# Nanobody substitutions against ribosomal protein eL30

A loop proline, flanked by a lysine and a phenylalanine, is the most distinctive residue of this site on large ribosomal subunit protein eL30. Nearby, a helix begins with threonine, glutamate and arginine.

Target sequence: MLELGKKIAQAVATGKVIIGTERSLKALKRGQAKLVIVASNCAPEALEDAQHYSRLSGVELRVYEGDNVSLGLACGKPFSVDMLVVLDPGSSNILGTEGRR

Starting nanobody sequence: EVQLVESGGGLVQPGGSLTLSCAASGSTFSSYVMAWYRQAPGKKRELVAGITRDGGTFYMDSVKGRFTISRDNAKNSVYLQMNSLRAEDTAVYYCAAFGHVDVTRFEDYWGQGTLVTVSS

Co-folded model of the target and the binder:
């Protein structure tokens, strides 16, 4: 099974992914996101906002099994990333396998 | 705002060494996270190595032990020492700088790239 980090890298390379808490929450509020991913140590206020807006929009929220440094590396960035949203999975299978089709 | 200029690319035989340099213009170099990326023809650009303001380093697995990133804040420069070069290291190498980095947003700046060709 492909690790979530590898699916994120593929979505960044082939799809459309917004990286960063402020821009991610804006996309989520605007109904543009198909998936929101947060780091295991995401700031509590940002996590609460993501949970709130993802619930209202019916968008899945996943917690990455790594800290924000690890999530940054998964996105190809040499710095910490608390949150990202997927707008277009591209050729990644990032949306398709959680539970149901 | 910063402008980045890479140099040091060229043709080298497998097993050889090469040092890439990236000179930054601008007054805020010491506050940036610096990185080297590479892009081979027909492939996606990938992070090769990164160095934080405090000197913490990261390397992709395939270059670990062969490449060394370093920075000289007095000279506004970042370097990539590449040893034991292989054909798969052939790519255009880009210097990148990331300013005002926090968990909410970042600013990024990119050089024009320098070509490294490893061929026997």
């Amino acid at each position: 099974m492909l690790e979530l980090g590898k699916k994120i890298a593929q979505a960044v390379a082939t799809g459309k992914v917004i990286i960063g808490t402020e821009r991610s929450l804006k996309a989520l509020k605007r109904g543009q996101a198909k998936l929101v991913i947060v780091a295991s140590n995401c700031a509590p206020e940002a996590l609460e906002d993501a949970q709130h807006y993802s619930r209202l929009s019916g968008v899945e929220l996943r917690v990455y099994e790594g800290d924000n440094v690890s999530l940054g590396l998964a996105c190809g960035k040499p710095f910490s990333v608390d949150m990202l949203v997927v707008l277009d999975p591209g050729s990644s299978n990032i949306l398709g396998t959680e539970g149901r089709r | 705002e910063v402008q980045l200029v890479e140099s040091g690319g060229g043709l080298v035989q497998p097993g050889g060494s090469l040092t890439l340099s990236c000179a930054a213009s601008g007054s805020t170099f010491s506050s940036y996270v610096m990185a080297w990326y590479r892009q081979a023809p027909g492939k996606k650009r990938e992070l090769v190595a990164g160095i934080t303001r405090d000197g913490g380093t990261f390397y992709m697995d395939s270059v670990k032990g062969r490449f060394t990133i370093s920075r000289d804040n007095a000279k506004n420069s970042v370097y990539l020492q590449m040893n034991s070069l292989r054909a798969e290291d052939t790519a255009v190498y880009y210097c990148a700088a990331f300013g005002h980095v926090d968990v909410t947003r970042f600013e990024d700046y990119w050089g024009q790239g320098t070509l490294v060709t490893v061929s026997s």

All structures and effects on binding described here are computed from a model's assessment of the interface, and none is measured. Each candidate alters the nanobody and is compared with the template, the best design so far. Numbering is sequential along each chain and follows no antibody scheme.

1. V103R/R105D, in CDR3, is predicted to boost binding. The starting nanobody has no reliable placement on the target, whereas this candidate docks. R103 only grazes target R23 and D105 makes no lasting contact, so direct contacts do not explain the gain. Removing a positive charge at 105 may help near R23, but neither substitution is tested alone. Both enter the template.

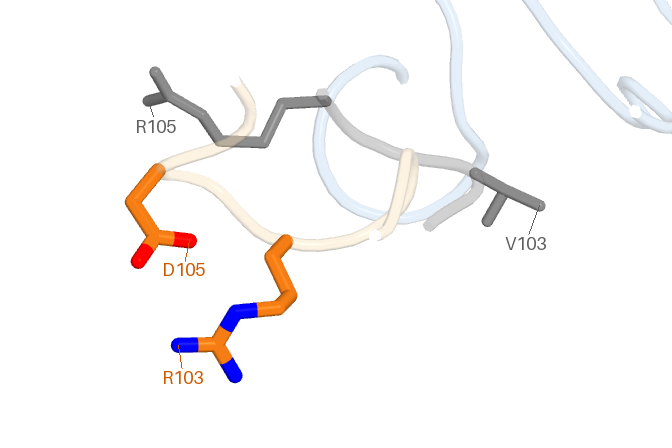
V103R/R105D, with old side chains in gray and new ones in orange; target residues, blue in the close-ups, are too distant to appear here. Throughout, dashed lines are the polar contacts of just the one model drawn; the text goes by what most predictions agree on, which may be fewer bonds.

2. A35M, in CDR1, has a strongly negative predicted effect. A35 rests against target P78, and with methionine the model cannot settle on a complex. The longer side chain probably does not fit where a methyl group meets the proline ring. The template keeps A35.

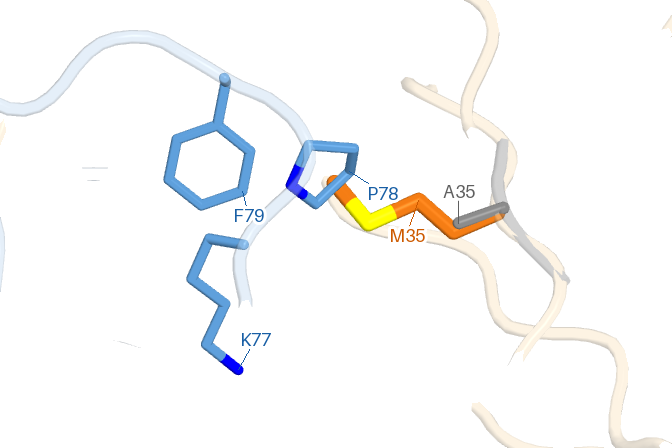
A35M overlaid on the template's pose, beside target K77, P78 and F79.

3. With F98L/R103Y, both in CDR3, predicted affinity falls sharply. In the template, F98 lies against target K77, P78 and F79, while R103 brushes target R23. The candidate has no dependable binding mode. Leucine may cover the loop less well than an aromatic ring, although the tyrosine could also be responsible. Neither is kept.

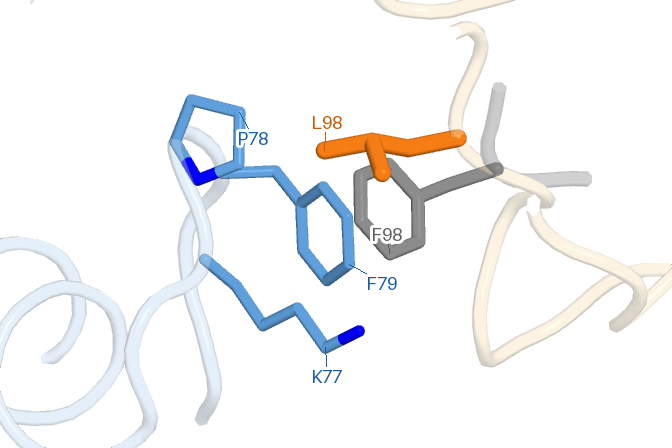
F98L with target K77, P78 and F79.

4. V33I, in CDR1, is predicted to be advantageous. Valine touches only target P78, while isoleucine reaches both P78 and F79. The extra carbon appears to extend the hydrophobic contact along this loop without crowding it. I33 joins the template.

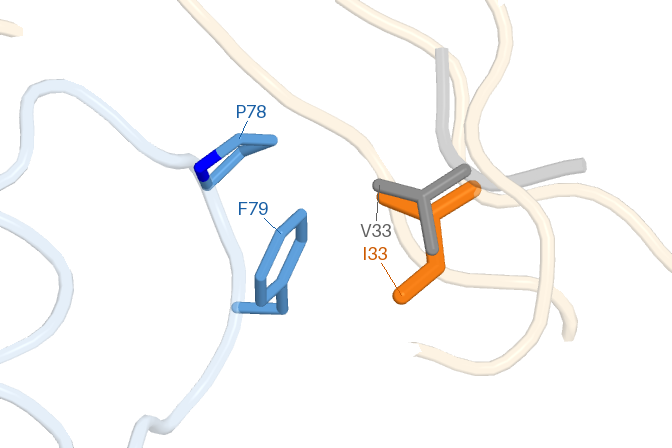
V33I next to target P78 and F79.

5. A35I/D102N is predicted to be severely damaging. The template sets A35 against target P78, and its CDR3 residue D102 hydrogen-bonds to the backbone of target T21. The candidate cannot be placed with confidence. Crowding by the branched isoleucine would fit the A35M result, but the share of D102N is unresolved. The template is unchanged.

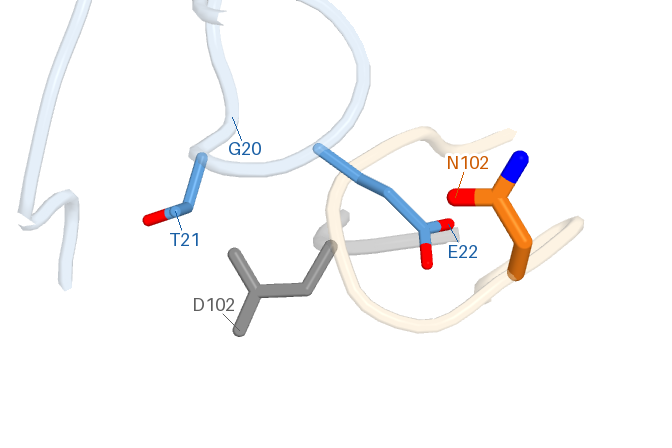
D102N overlaid on the template's pose, near target G20, T21 and E22.

6. F106M, in CDR3, is predicted to diminish binding. The phenyl ring sits against target R23 and F79, whereas methionine holds no stable contact. Binder D102 gains packing against target G20 and E22 and a hydrogen bond to the E22 backbone, apparently too little to compensate. A flat ring probably suits the arginine and phenylalanine better than a flexible chain does. F106 stays.

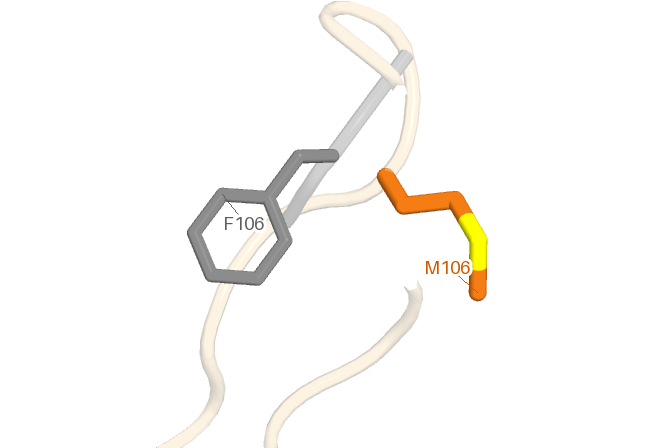
F106M, with no target residue near enough to draw.

7. For A35M/D102A, the predicted effect is strongly negative. The candidate enlarges the side chain facing target P78 and removes the carboxylate that bonds to the backbone of target T21. No convincing complex results. A35M alone does this on an earlier template, so little can be learned about A102. Both are discarded.

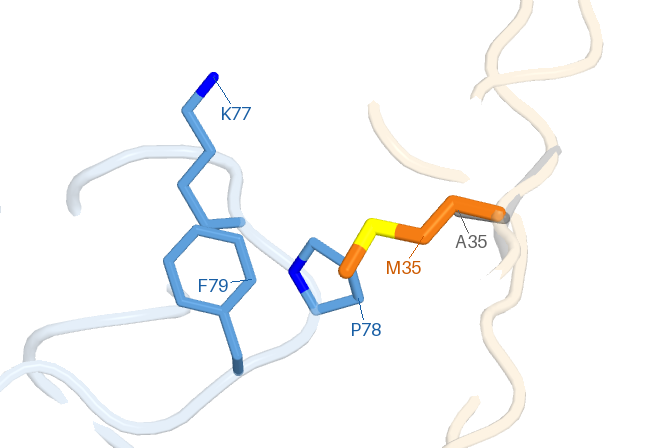
A35M from the A35M/D102A candidate, overlaid on the template's pose with target K77, P78 and F79.

8. A35M alone, now on the template carrying I33, again makes predicted affinity fall steeply. Replacing the alanine that touches target P78 leaves the nanobody without a reliable placement, suggesting that I33 creates no room for methionine. A35 remains.

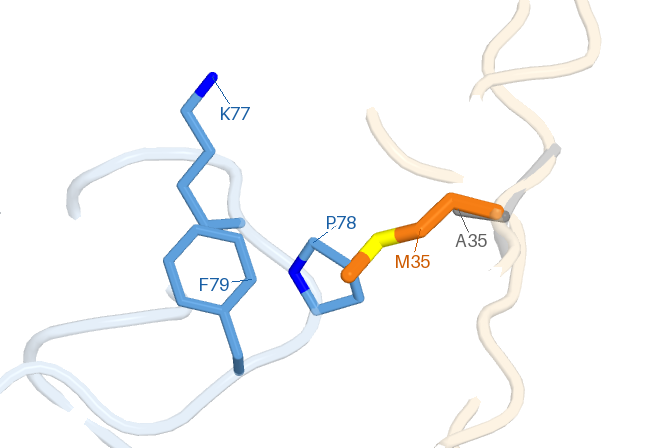
A35M overlaid on the I33 template's pose, with target K77, P78 and F79.

9. Predicted affinity rises with D102N/F106Y, both in CDR3. Position 102 trades its hydrogen bond to the backbone of target T21 for packing and a hydrogen bond with target E22, where a neutral amide plausibly fits better than another acid. Y106 keeps a ring against target F79, and a backbone hydrogen bond replaces its packing against target R23. Elsewhere, binder F58 gains contact with target P78, and binder T104 meets T21 and bonds to the E22 backbone, while binder V101 leaves target I19 and F79. The gain cannot be assigned to either substitution, and both are carried forward.

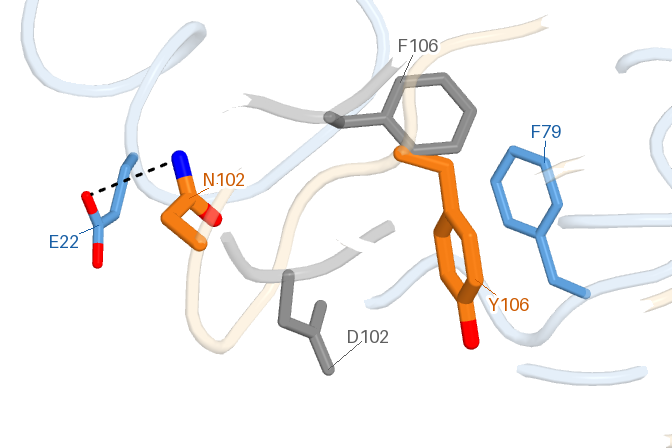
D102N/F106Y with target E22 and F79.

10. A35G/F98M is predicted to diminish binding greatly. In the template, A35 touches target P78 and F98 covers both P78 and F79; the candidate finds no trustworthy pose. Losing a methyl group and an aromatic ring probably leaves the proline poorly enclosed, though the two effects cannot be separated. Neither is adopted.

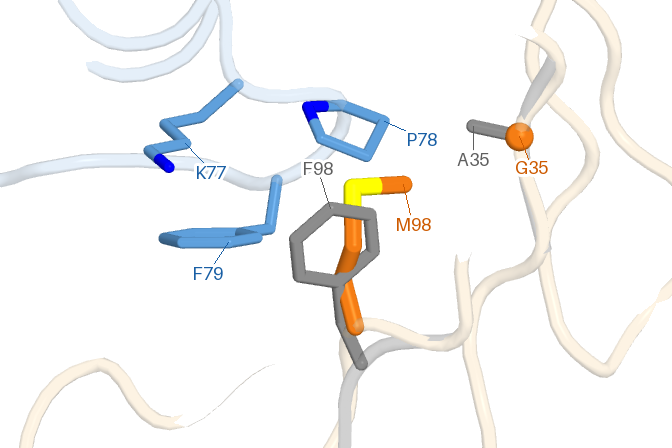
A35G/F98M overlaid on the template's pose, beside target K77, P78 and F79.

11. R103Y/D105E has a large negative predicted effect. By now, binder D105 nestles against target G20, E22 and R23, hydrogen-bonds to the backbone of T21, E22 and R23, and forms a salt bridge with R23. A short carboxylate suits the exposed amides at the start of a helix, even with the like charge of E22 nearby. E105 keeps only packing against R23, perhaps because it is too long. Y103 gains contact with T21 and a backbone-to-backbone bond with E22, which R103 only skims, but binder N102 and T104 lose their bonds to E22. The template stands.

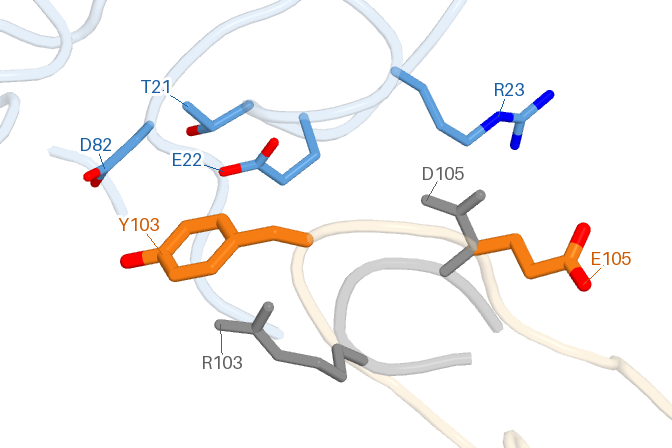
R103Y/D105E with target T21, E22, R23 and D82.

12. T52D/E107D has a positive predicted effect. Position 52, in CDR2, has no persistent target contact with either side chain. Position 107, in CDR3, forms a salt bridge with target R23 both before and after. The contacts therefore leave the improvement unexplained. Both substitutions pass into the template.

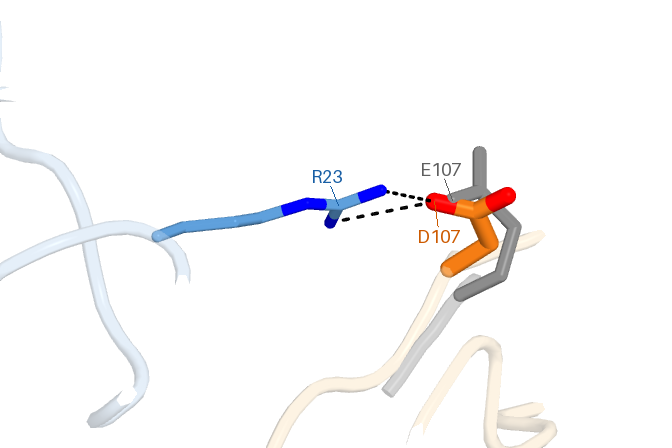
E107D beside target R23.

13. A35V/F58W is predicted to be highly damaging. A35 meets target P78, and F58, in CDR2, lies against target L73 and P78. With both enlarged, the modelled complex becomes uncertain. Too much bulk around the proline is a likely cause, from either position or both. The pair is dropped.

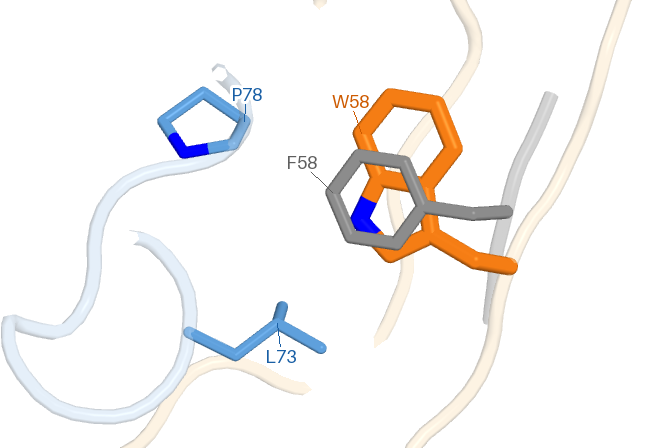
F58W with target L73 and P78.

14. With V101E/D105R, in CDR3, predicted affinity falls far below the template's. V101 has only a glancing contact with target R23, while D105 bonds to the backbone from target T21 to R23. The candidate has no credible docked position. Arginine cannot accept those hydrogen bonds and may repel R23, although E101 could contribute too. Neither is retained.

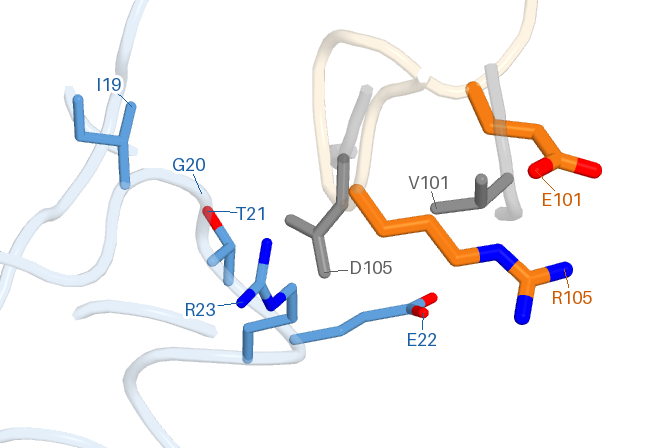
V101E/D105R with target I19, G20, T21, E22 and R23.

15. F58Y/R103Y is predicted to diminish binding substantially. Y58 still contacts target L73 but loses P78, and position 103 exchanges a faint touch on target E22 for one on T21. The added hydroxyl may sit poorly on the nonpolar patch. However, every candidate containing R103Y fares badly, so the loss cannot be pinned on Y58. The template keeps F58 and R103.

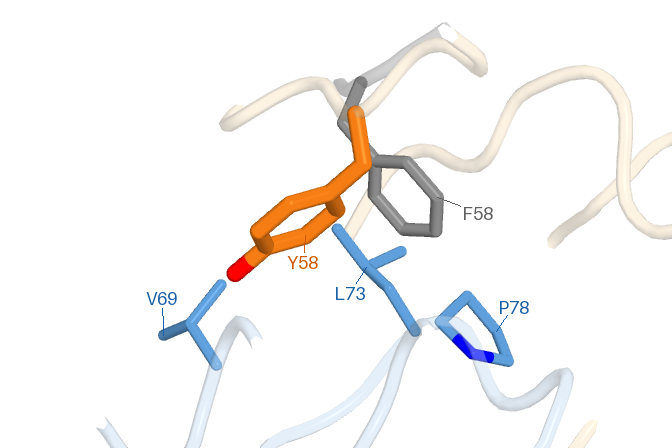
F58Y near target V69, L73 and P78.

16. The predicted effect of A35L/D105Y is strongly negative. The nanobody adopts a different pose, in which L35 touches the target's L47 instead of P78. Y105 has no consistent contact, giving up the aspartate's bonds to the backbone of target T21, E22 and R23. Either larger side chain could plausibly displace the binder, and neither is carried forward.

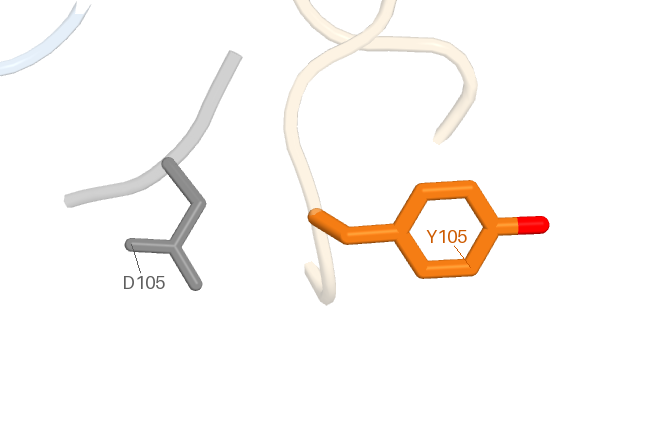
D105Y, with no target residue within drawing distance.

The best design overall is candidate 12, which carries V33I/T52D/D102N/V103R/R105D/F106Y/E107D. Its interface is modelled with confidence, and its predicted binding is far better than that of the starting nanobody.

Final sequence: EVQLVESGGGLVQPGGSLTLSCAASGSTFSSYIMAWYRQAPGKKRELVAGIDRDGGTFYMDSVKGRFTISRDNAKNSVYLQMNSLRAEDTAVYYCAAFGHVNRTDYDDYWGQGTLVTVSS

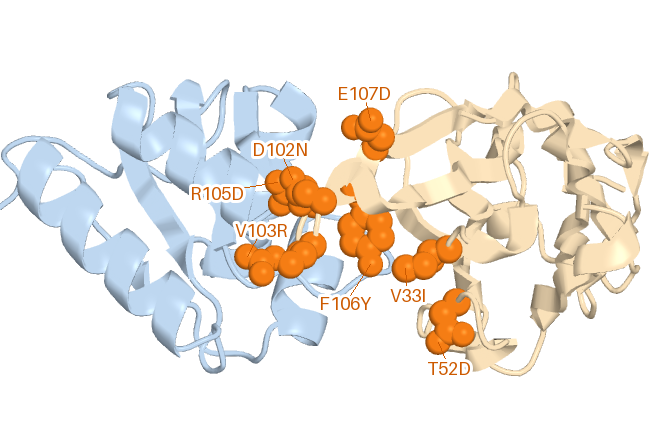
The final complex, with the target in pale blue, the nanobody in pale orange and side chains that differ from the start as orange spheres.

The predictions favor a close nonpolar fit around target P78, supplied by binder I33, A35, L47, F58 and F98. Alanine is preferred at 35: methionine alone is predicted to be damaging, as is every pair containing glycine, valine, isoleucine or leucine there. Phenylalanine is the best-supported choice at 58 and 98, though alternatives appear only in pairs. An aromatic ring at 106 is favored over methionine against target F79. Along the same loop, binder Y37 bonds to the backbone of target G76, and binder D108 pairs with target K77.

At the target helix spanning T21 to R23, the predictions favor short polar CDR3 side chains: aspartate at 105 for the backbone amides, N102 and T104 for hydrogen bonds to target E22, and an acid at 107 for target R23. They argue against extra bulk at 35 or 58, against longer or positively charged residues at 105 and, less certainly, against tyrosine at 103.